The target is a LysR-family helix-turn-helix regulatory protein from Qipengyuania nanhaisediminis, possibly just one domain of it. The site is a helical surface that mixes hydrophobic side chains with acidic ones, and the binder is a nanobody of 118 residues.

Target sequence: MSKKRMETLRLIQLSAFVAAAEKGSVTEAARELGVHRSNVSRYIMDLEDWLSRPLTTDDVPLELTVYGRQFLPIAQQVIELLNDARASLPAAGQ

Starting nanobody: QVQLVESGGGLVQPGGSLRLSCAASGFTFSDASMNWYRQVPGQGLEWVTSILRLGLTLYADSVKGRFTVSRDNPKSTVSLQMNSLKPEDTGVYYCMARRGLFPPEYHWGQGTQVTVSS

A model of the two together, with the target as the first chain:
């Protein structure tokens, strides 16, 4: 039986989606993340490919699909947990 | 307007229990992580516990096994059950809501006094 192929999920893809959703704008998300707008668009597309579901529409202002509204709180909690975990780690050599 | 109102504080003997409540309004409660902090006399503000938006709980080592945090999203409340209370648990307990990540927004309640006297 062949081993199931692992798809790569990158944290920047989650961050791009969450920032775009919170800002209501890919352009504002790009400013917040310090990257080009085209990178935010690509990160979101890659996340949608990983989920096999569209998360955003092409509308201006940015709108979420039903899948985007369902996934957003999950993505937020993942990022939040990692940020909190990093902050709680002891300093190196302690 | 965002409001957080703590209640349930009081005077209790060591080993006793209290249940704190925090009622939230003015935002979508399910979008926020909810947190309890305490101001202990003669010390700074101390993180006590968090309950994240999907219900994951985190506790400071000093309260693990004694305190339980919970949330009721339909009622827009977070609760803190405090058991086996010690004099060092004395302080003003604050509810704090954290909204968003890019950037985060923080909202604080006014606090409720908990006194554990021997």
């Amino acid at each position: 039986m062949s081993k199931k192929r692992m798809e790569t999920l990158r944290l920047i893809q989650l961050s791009a989606f969450v920032a775009a959703a919170e800002k209501g704008s890919v352009t504002e998300a790009a400013r917040e993340l310090g990257v080009h707008r085209s990178n935010v668009s690509r990160y979101i597309m890659d996340l949608e490919d990983w989920l096999s579901r569209p998360l955003t529409t092409d509308d201006v202002p940015l709108e979420l699909t039903v899948y985007g509204r369902q996934f957003l709180p999950i993505a937020q909690q993942v990022i939040e947990l990692l940020n909190d975990a990093r902050a709680s780690l002891p300093a190196a050599g302690q | 307007q965002v409001q957080l109102v703590e209640s349930g504080g009081g005077l209790v003997q060591p080993g006793g229990s209290l249940r704190l409540s925090c009622a939230a309004s003015g935002f979508t409660f399910s979008d926020a992580s909810m947190n309890w902090y305490r101001q202990v006399p003669g010390q700074g503000l101390e993180w006590v516990t968090s309950i994240l938006r999907l219900g994951l709980t985190l506790y400071a080592d000093s309260v693990k096994g004694r305190f339980t945090v919970s949330r009721d999203n339909p009622k827009s409340t977070v609760s803190l059950q405090m058991n086996s209370l010690k004099p060092e648990d004395t302080g003003v307990y604050y509810c704090m809501a954290r909204r968003g990540l890019f950037p985060p927004e923080y909202h604080w309640g006014q606090g409720t006094q908990v006194t554990v006297s021997s």

All structures and outcomes here are computed, and none is measured. Residues are numbered sequentially along each chain, with no antibody numbering scheme. Every edit is in the binder, and each step is compared with the current lead, initially the starting nanobody.

## Step 1: positions 52 and 103

Q: What does Leu52Val + Pro103Met do, with one edit in CDR2 and one in CDR3?

A: It comes out far behind in the prediction. The binder's Leu52 rests against target Gln77, Glu80 and Leu81, while Pro103 only grazes target Lys23 and Glu32. The variant cannot be placed reliably. Valine has less reach and methionine frees the backbone, so either could be responsible.

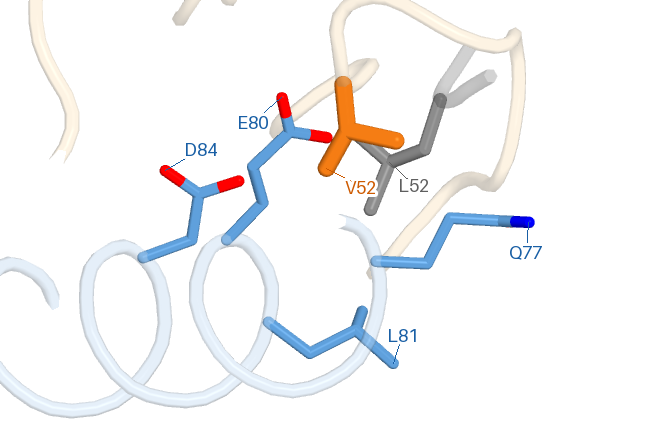
Leu52Val near target Gln77, Glu80, Leu81 and Asp84, with the old side chain gray, the new one orange and the target's residues blue. These views use one predicted model apiece and draw its polar contacts as dashes; the text follows the consensus of the predictions, so the two can differ.

## Step 2: position 101

Q: How does Leu101Gln in CDR3 fare?

A: Predicted binding is much weaker. Leu101 lies against target Gln76 and Ile79, and its backbone hydrogen-bonds to Glu22. With glutamine, no dependable complex emerges. A polar amide is probably a poor substitute for a hydrocarbon beside Ile79.

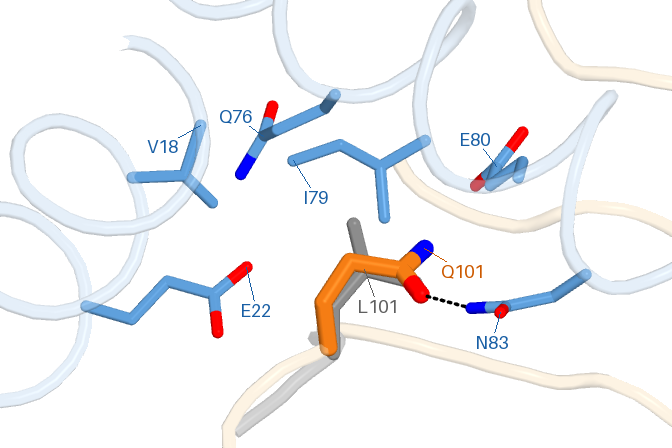
Leu101Gln among target Val18, Glu22, Gln76, Ile79 and Glu80.

## Step 3: position 52

Q: What is the effect of Leu52Tyr in CDR2?

A: It gives a large predicted gain and becomes the current lead. Tyrosine keeps leucine's contacts with target Gln77, Glu80 and Leu81 and adds a hydrogen bond to Asp84. The likely advantage is that its ring covers the helix while its hydroxyl reaches a carboxylate that leucine cannot bond with.

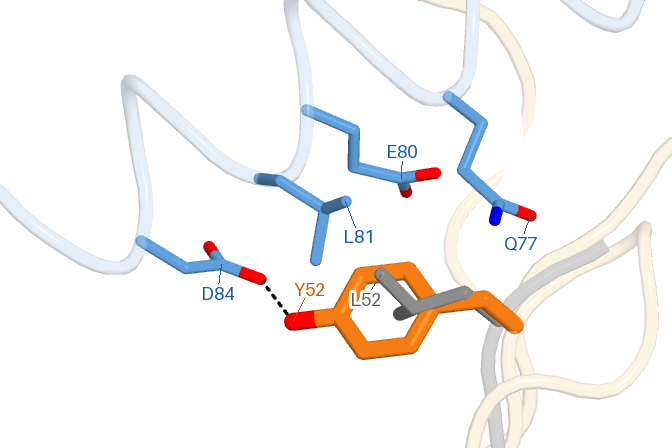
Leu52Tyr beside target Gln77, Glu80, Leu81 and Asp84.

## Step 4: position 103

Q: How does Pro103Leu in CDR3 compare?

A: The edit is predicted to be strongly deleterious. Proline only brushes target Lys23 and Glu32, whereas leucine makes a backbone hydrogen bond to Glu22, so the contacts do not explain the loss. Proline's rigid ring may help by shaping the loop.

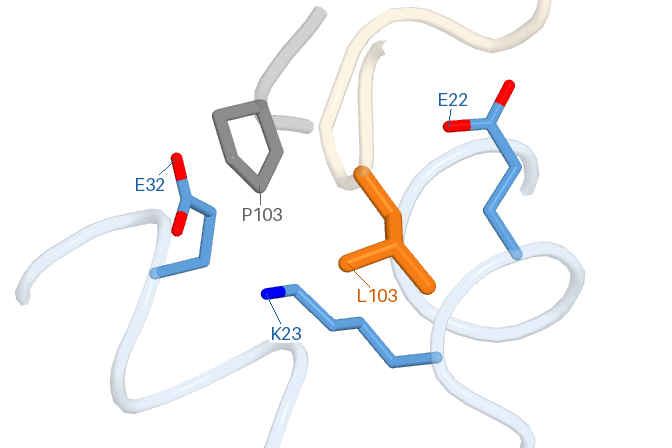
Pro103Leu near target Glu22, Lys23 and Glu32.

## Step 5: positions 52 and 54

Q: What follows from Tyr52Phe + Leu54Ala, both in CDR2?

A: The pair is expected to reduce affinity sharply, and the binding pose becomes uncertain. Phenylalanine lacks the hydroxyl that reaches target Asp84. Alanine lacks most of the side chain that Leu54 lays against target Pro73, Ile74 and Gln77. Both are plausible costs, and this step cannot separate them.

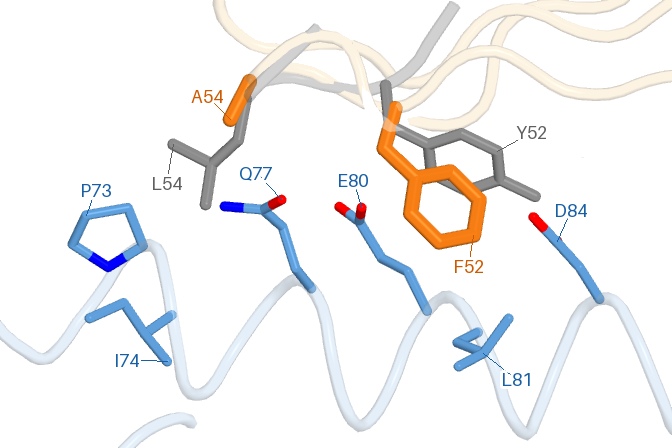
Tyr52Phe + Leu54Ala along target Pro73, Ile74, Gln77, Glu80, Leu81 and Asp84.

## Step 6: position 54

Q: What happens with Leu54Tyr?

A: Predicted binding is weaker. Like leucine, tyrosine touches target Pro73, Ile74 and Gln77 and keeps a backbone hydrogen bond to Gln77. However, the binder's neighbouring Arg53 loses contact with Pro73. The larger ring may shift the loop without gaining a new partner.

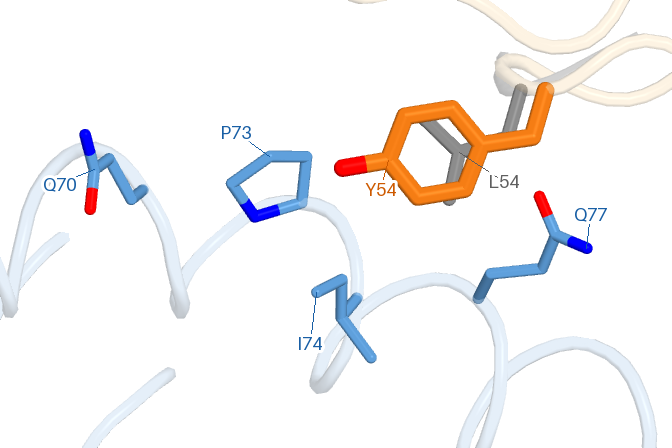
Leu54Tyr beside target Gln70, Pro73, Ile74 and Gln77.

## Step 7: positions 56 and 102

Q: How does Leu56Pro + Phe102Leu, in CDR2 and CDR3, perform?

A: The result is a large predicted loss, with no trustworthy placement on the target. In the current lead, Leu56 touches target Leu81, and Phe102 nestles among target Ser15, Val18, Ala19, Glu32, Leu33 and Ile79. Leucine may underfill that pocket, or proline may distort CDR2.

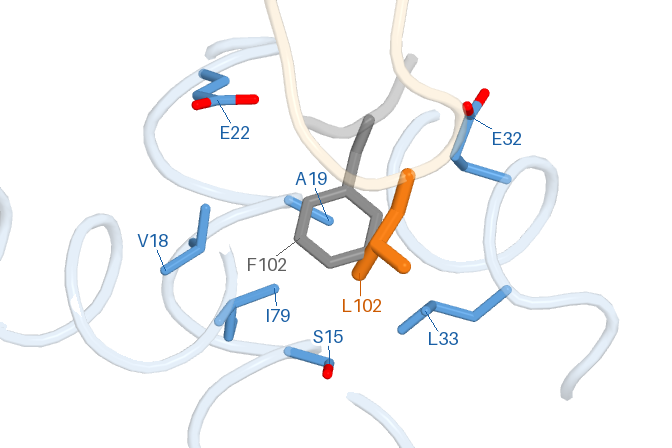
Phe102Leu among target Ser15, Val18, Ala19, Glu32, Leu33 and Ile79.

## Step 8: position 102

Q: What does Phe102Asn do on its own?

A: It comes out behind in the prediction. Asparagine keeps contact with target Ala19 and Glu32 and the backbone bond to Glu22, and adds hydrogen bonds to Glu22 and Lys23. The binder's Leu101 also picks up target Val18. Yet position 102 no longer touches Ser15, Val18, Leu33 or Ile79, which suggests that the new polar bonds cannot repay the lost hydrophobic burial.

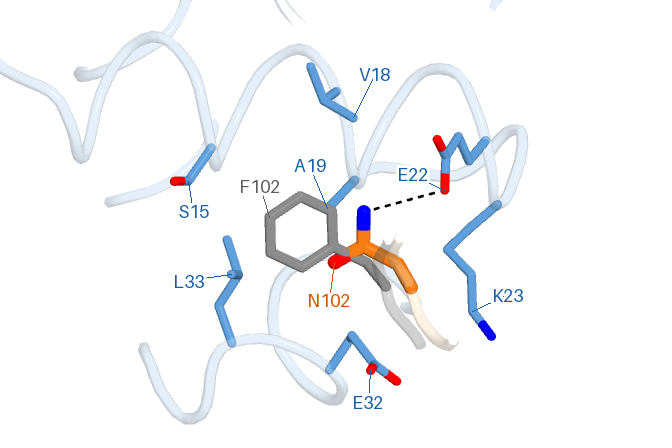
Phe102Asn near target Val18, Ala19, Glu22, Lys23, Glu32 and Leu33.

## Step 9: positions 56 and 102

Q: Where does Leu56Met + Phe102Lys stand?

A: Its predicted binding is far weaker, and the complex is poorly defined. Methionine could in principle replace leucine against target Leu81, while lysine would bring a charge to the pocket lined by Val18 and Leu33. Lysine is the likelier culprit on chemical grounds, though it is not tested alone.

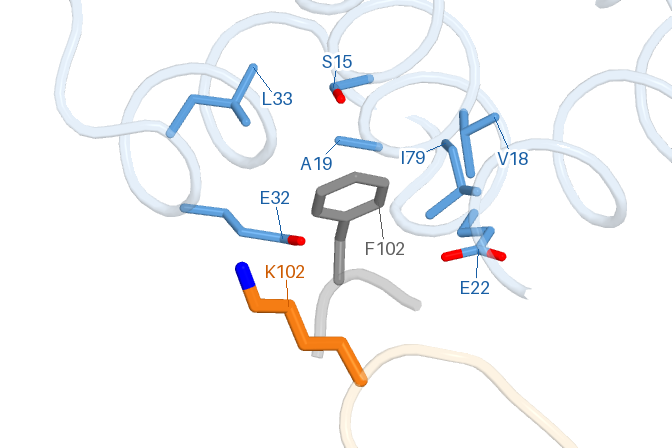
Phe102Lys among target Val18, Ala19, Glu22, Glu32 and Leu33.

## Step 10: positions 98 and 103

Q: What comes of Arg98Leu + Pro103Ile, both in CDR3?

A: They are predicted to be highly deleterious. Arg98 forms salt bridges with target Glu80 and Asp84, which leucine cannot make, and the variant finds no convincing pose. Replacing Pro103 is already costly in step 4, so the missing charge cannot take all the blame.

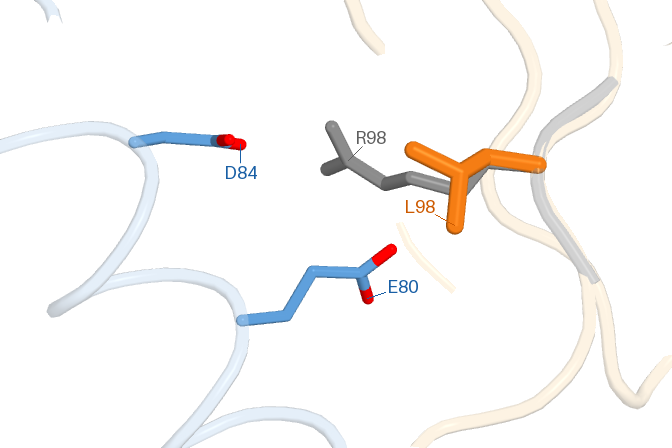
Arg98Leu near target Glu80 and Asp84, with the variant laid onto the earlier design's pose.

## Step 11: positions 56 and 102

Q: How does Leu56Gln + Phe102Glu turn out?

A: It falls far behind in the prediction, without a reliable docking position. Glutamine puts a polar group where leucine meets target Leu81. Glutamate replaces a buried ring with a negative charge close to target Glu22 and Glu32. Repulsion and lost hydrophobic contact may both contribute.

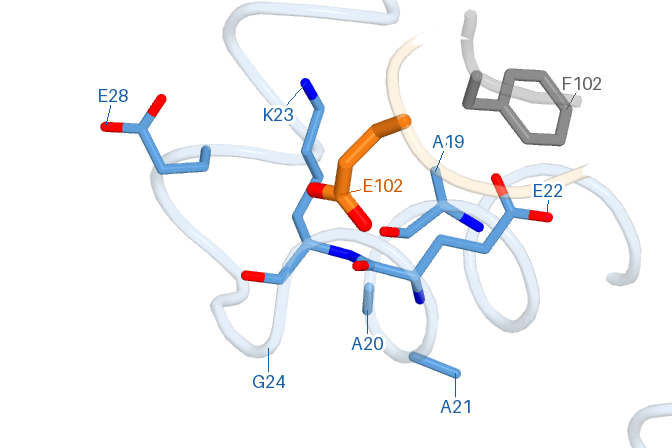
Phe102Glu near target Ala19, Glu22, Lys23 and Glu28, overlaid on the earlier design's pose.

## Step 12: positions 102 and 103

Q: What is the outcome of Phe102Tyr + Pro103Val?

A: The pair is expected to reduce affinity. Tyrosine keeps most of phenylalanine's contacts and hydrogen-bonds to target Ser15, but loses Ile79. Valine sits against target Glu22 and Lys23, with a backbone bond to Glu22. These contacts give no clear reason for the loss, though giving up proline may again matter.

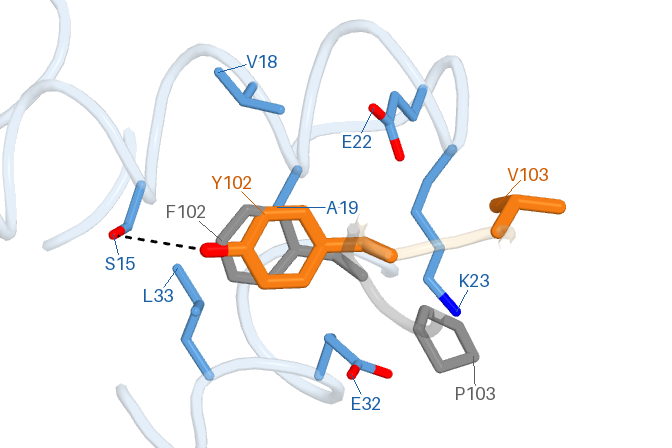
Phe102Tyr + Pro103Val beside target Ser15, Val18, Ala19, Glu22, Lys23, Glu32 and Leu33.

## Step 13: positions 52 and 101

Q: What does the model make of Tyr52Ser + Leu101Arg?

A: It shows a large predicted loss and cannot settle on a complex. Serine is probably too short to reproduce tyrosine's packing or its bond to target Asp84. Arginine puts a charge where Leu101 meets target Gln76, Ile79 and Glu80. Neither edit is isolated.

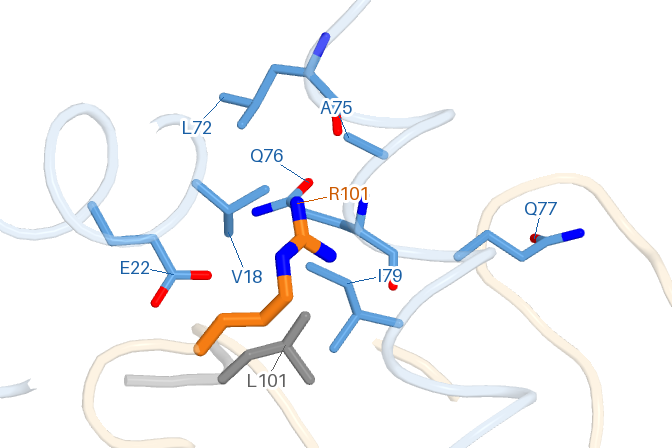
Leu101Arg near target Val18, Glu22, Gln76 and Ile79, superimposed on the earlier design's pose.

## Step 14: positions 33 and 52

Q: How does Ser33Asp + Tyr52Gly, in CDR1 and CDR2, compare?

A: Predicted binding is much weaker, and the binder's placement is unresolved. Ser33 hydrogen-bonds to target Glu80, which aspartate would be expected to repel. Glycine removes everything Tyr52's side chain offers to target Gln77, Glu80, Leu81 and Asp84. Either change could account for the result.

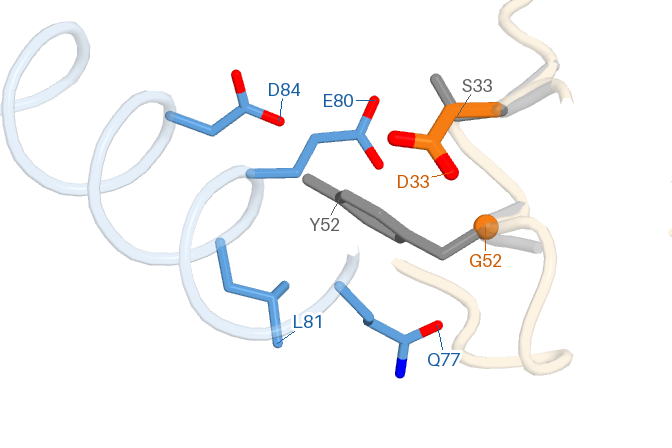
Ser33Asp + Tyr52Gly near target Gln77, Glu80, Leu81 and Asp84, laid onto the earlier design's pose.

## Step 15: positions 35 and 101

Q: What results from Asn35Arg + Leu101Ile, in CDR1 and CDR3?

A: The pair is expected to enhance affinity, and both edits join Tyr52 in the current lead. Asn35 has no lasting target contact, whereas arginine forms a salt bridge with target Asp84. Isoleucine keeps leucine's contacts with target Gln76, Ile79 and Glu80 and the backbone bond to Glu22, and adds Val18. Charge pairing and a closer hydrophobic fit could each help, so the credit stays with the pair.

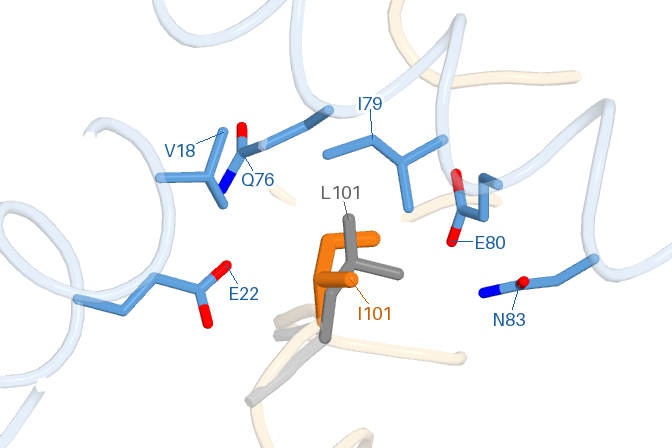
Leu101Ile among target Val18, Glu22, Gln76, Ile79 and Glu80.

## Step 16: positions 52 and 102

Q: What does Tyr52Arg + Phe102Tyr bring?

A: It brings a large predicted loss, with no credible bound arrangement. Arginine might seem suited to target Glu80 and Asp84, but it gives up the ring against Leu81 and adds charge near the binder's Arg35 and Arg98. Tyrosine introduces a hydroxyl into Phe102's largely hydrophobic pocket. Their separate effects are unknown.

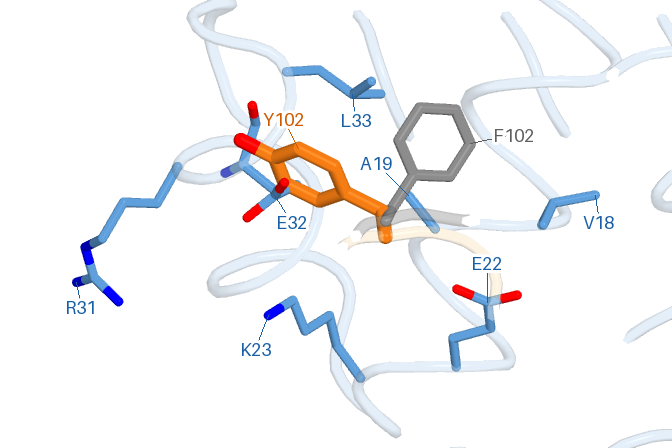
Phe102Tyr near target Val18, Ala19, Glu22, Glu32 and Leu33, overlaid on the earlier design's pose.

## Step 17: positions 56 and 106

Q: How does Leu56Tyr + Tyr106Glu, in CDR2 and CDR3, fare?

A: It is predicted to be roughly neutral and is not kept. Tyr56 touches target Leu81 as leucine does, and position 106 has no persistent target contact either way. The binder's Arg35 gains a salt bridge to Glu80, while Arg53 loses its Pro73 contact and Gln76 hydrogen bond, and Arg98 its packing against Glu80. These shifts may offset each other.

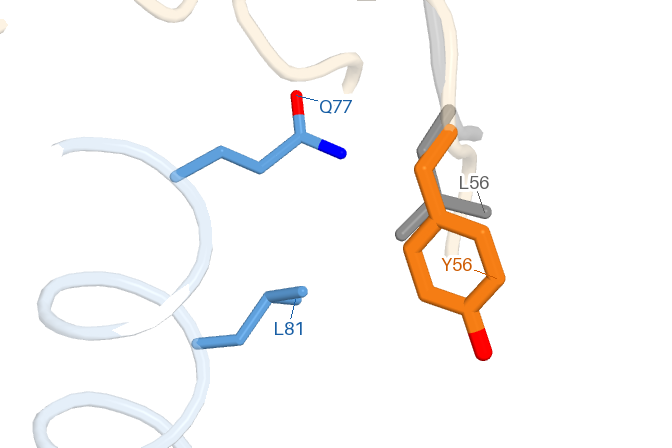
Leu56Tyr beside target Gln77 and Leu81.

## Step 18: position 53

Q: What is the effect of Arg53Ser in CDR2?

A: Predicted binding is about unchanged, and the current lead stays. Arginine lies against target Pro73 and Gln76, hydrogen-bonds to Gln76 and forms a salt bridge with Glu80. Serine merely skims Gln77. The contacts do not explain why this costs so little, although Glu80 does have other partners in the binder.

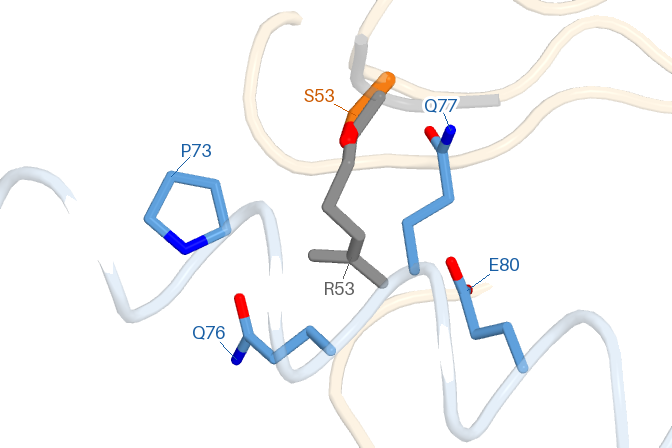
Arg53Ser near target Pro73, Gln76, Gln77 and Glu80.

## Step 19: positions 56 and 57

Q: Where does Leu56Tyr + Thr57Ile, both in CDR2, stand?

A: It comes out about level in the prediction and is not carried forward. Tyrosine again takes over leucine's contact with target Leu81, and neither threonine nor isoleucine at 57 engages the target consistently. Together with step 17, this suggests that position 56 accepts either large side chain.

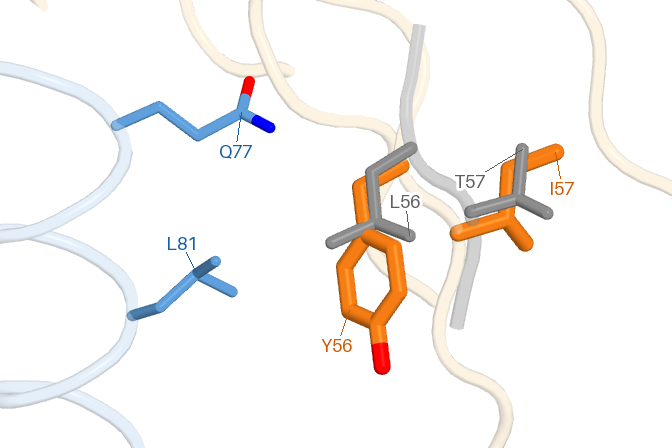
Leu56Tyr + Thr57Ile near target Gln77 and Leu81.

## The resulting design

The best design overall is the one from step 15, carrying Asn35Arg + Leu52Tyr + Leu101Ile. Its modelled interface is confident, and its predicted binding is much stronger than that of the starting nanobody.

Final sequence: QVQLVESGGGLVQPGGSLRLSCAASGFTFSDASMRWYRQVPGQGLEWVTSIYRLGLTLYADSVKGRFTVSRDNPKSTVSLQMNSLKPEDTGVYYCMARRGIFPPEYHWGQGTQVTVSS

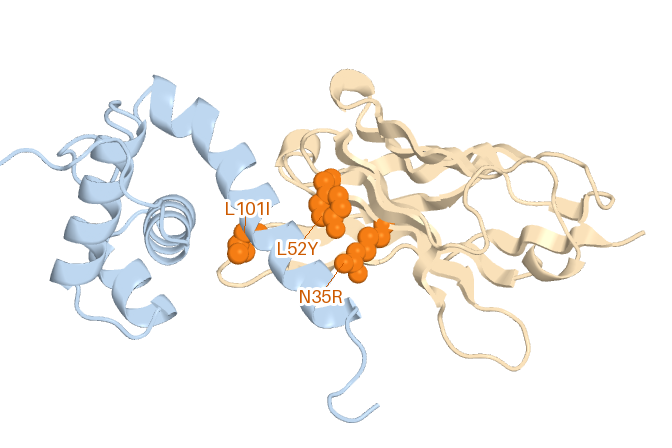
The whole final complex, with the target pale blue, the binder pale orange and the side chains that differ from the start as orange spheres.

## What the predictions favor

At the target's acidic Glu80 and Asp84, the predictions favor hydrogen-bond donors and positive charges, supplied by the binder's Ser33, Arg35, Tyr52 and Arg98. Tyr52 has the clearest support, combining packing against the helix with a bond to Asp84. The evidence for the others comes from paired edits.

Along the same helix, leucine at binder position 54 suits target Pro73 and Ile74, and either leucine or tyrosine at 56 suits Leu81. Arg53 appears dispensable despite its contacts.

In CDR3, the predictions favor isoleucine or leucine at 101 against target Ile79, and phenylalanine at 102 among Val18, Ala19 and Leu33, with both backbones bonding to Glu22. Proline is preferred at 103, perhaps for loop shape.

The changes to avoid are polar or charged side chains at 101 and 102, tyrosine at 54 and replacement of Pro103. Shrinking Tyr52, removing Arg98 or placing an acid at 33 also looks risky, though each is tried only alongside another edit. Extra hydrogen bonds alone are no guarantee of a predicted gain, especially when they come at the cost of hydrophobic packing.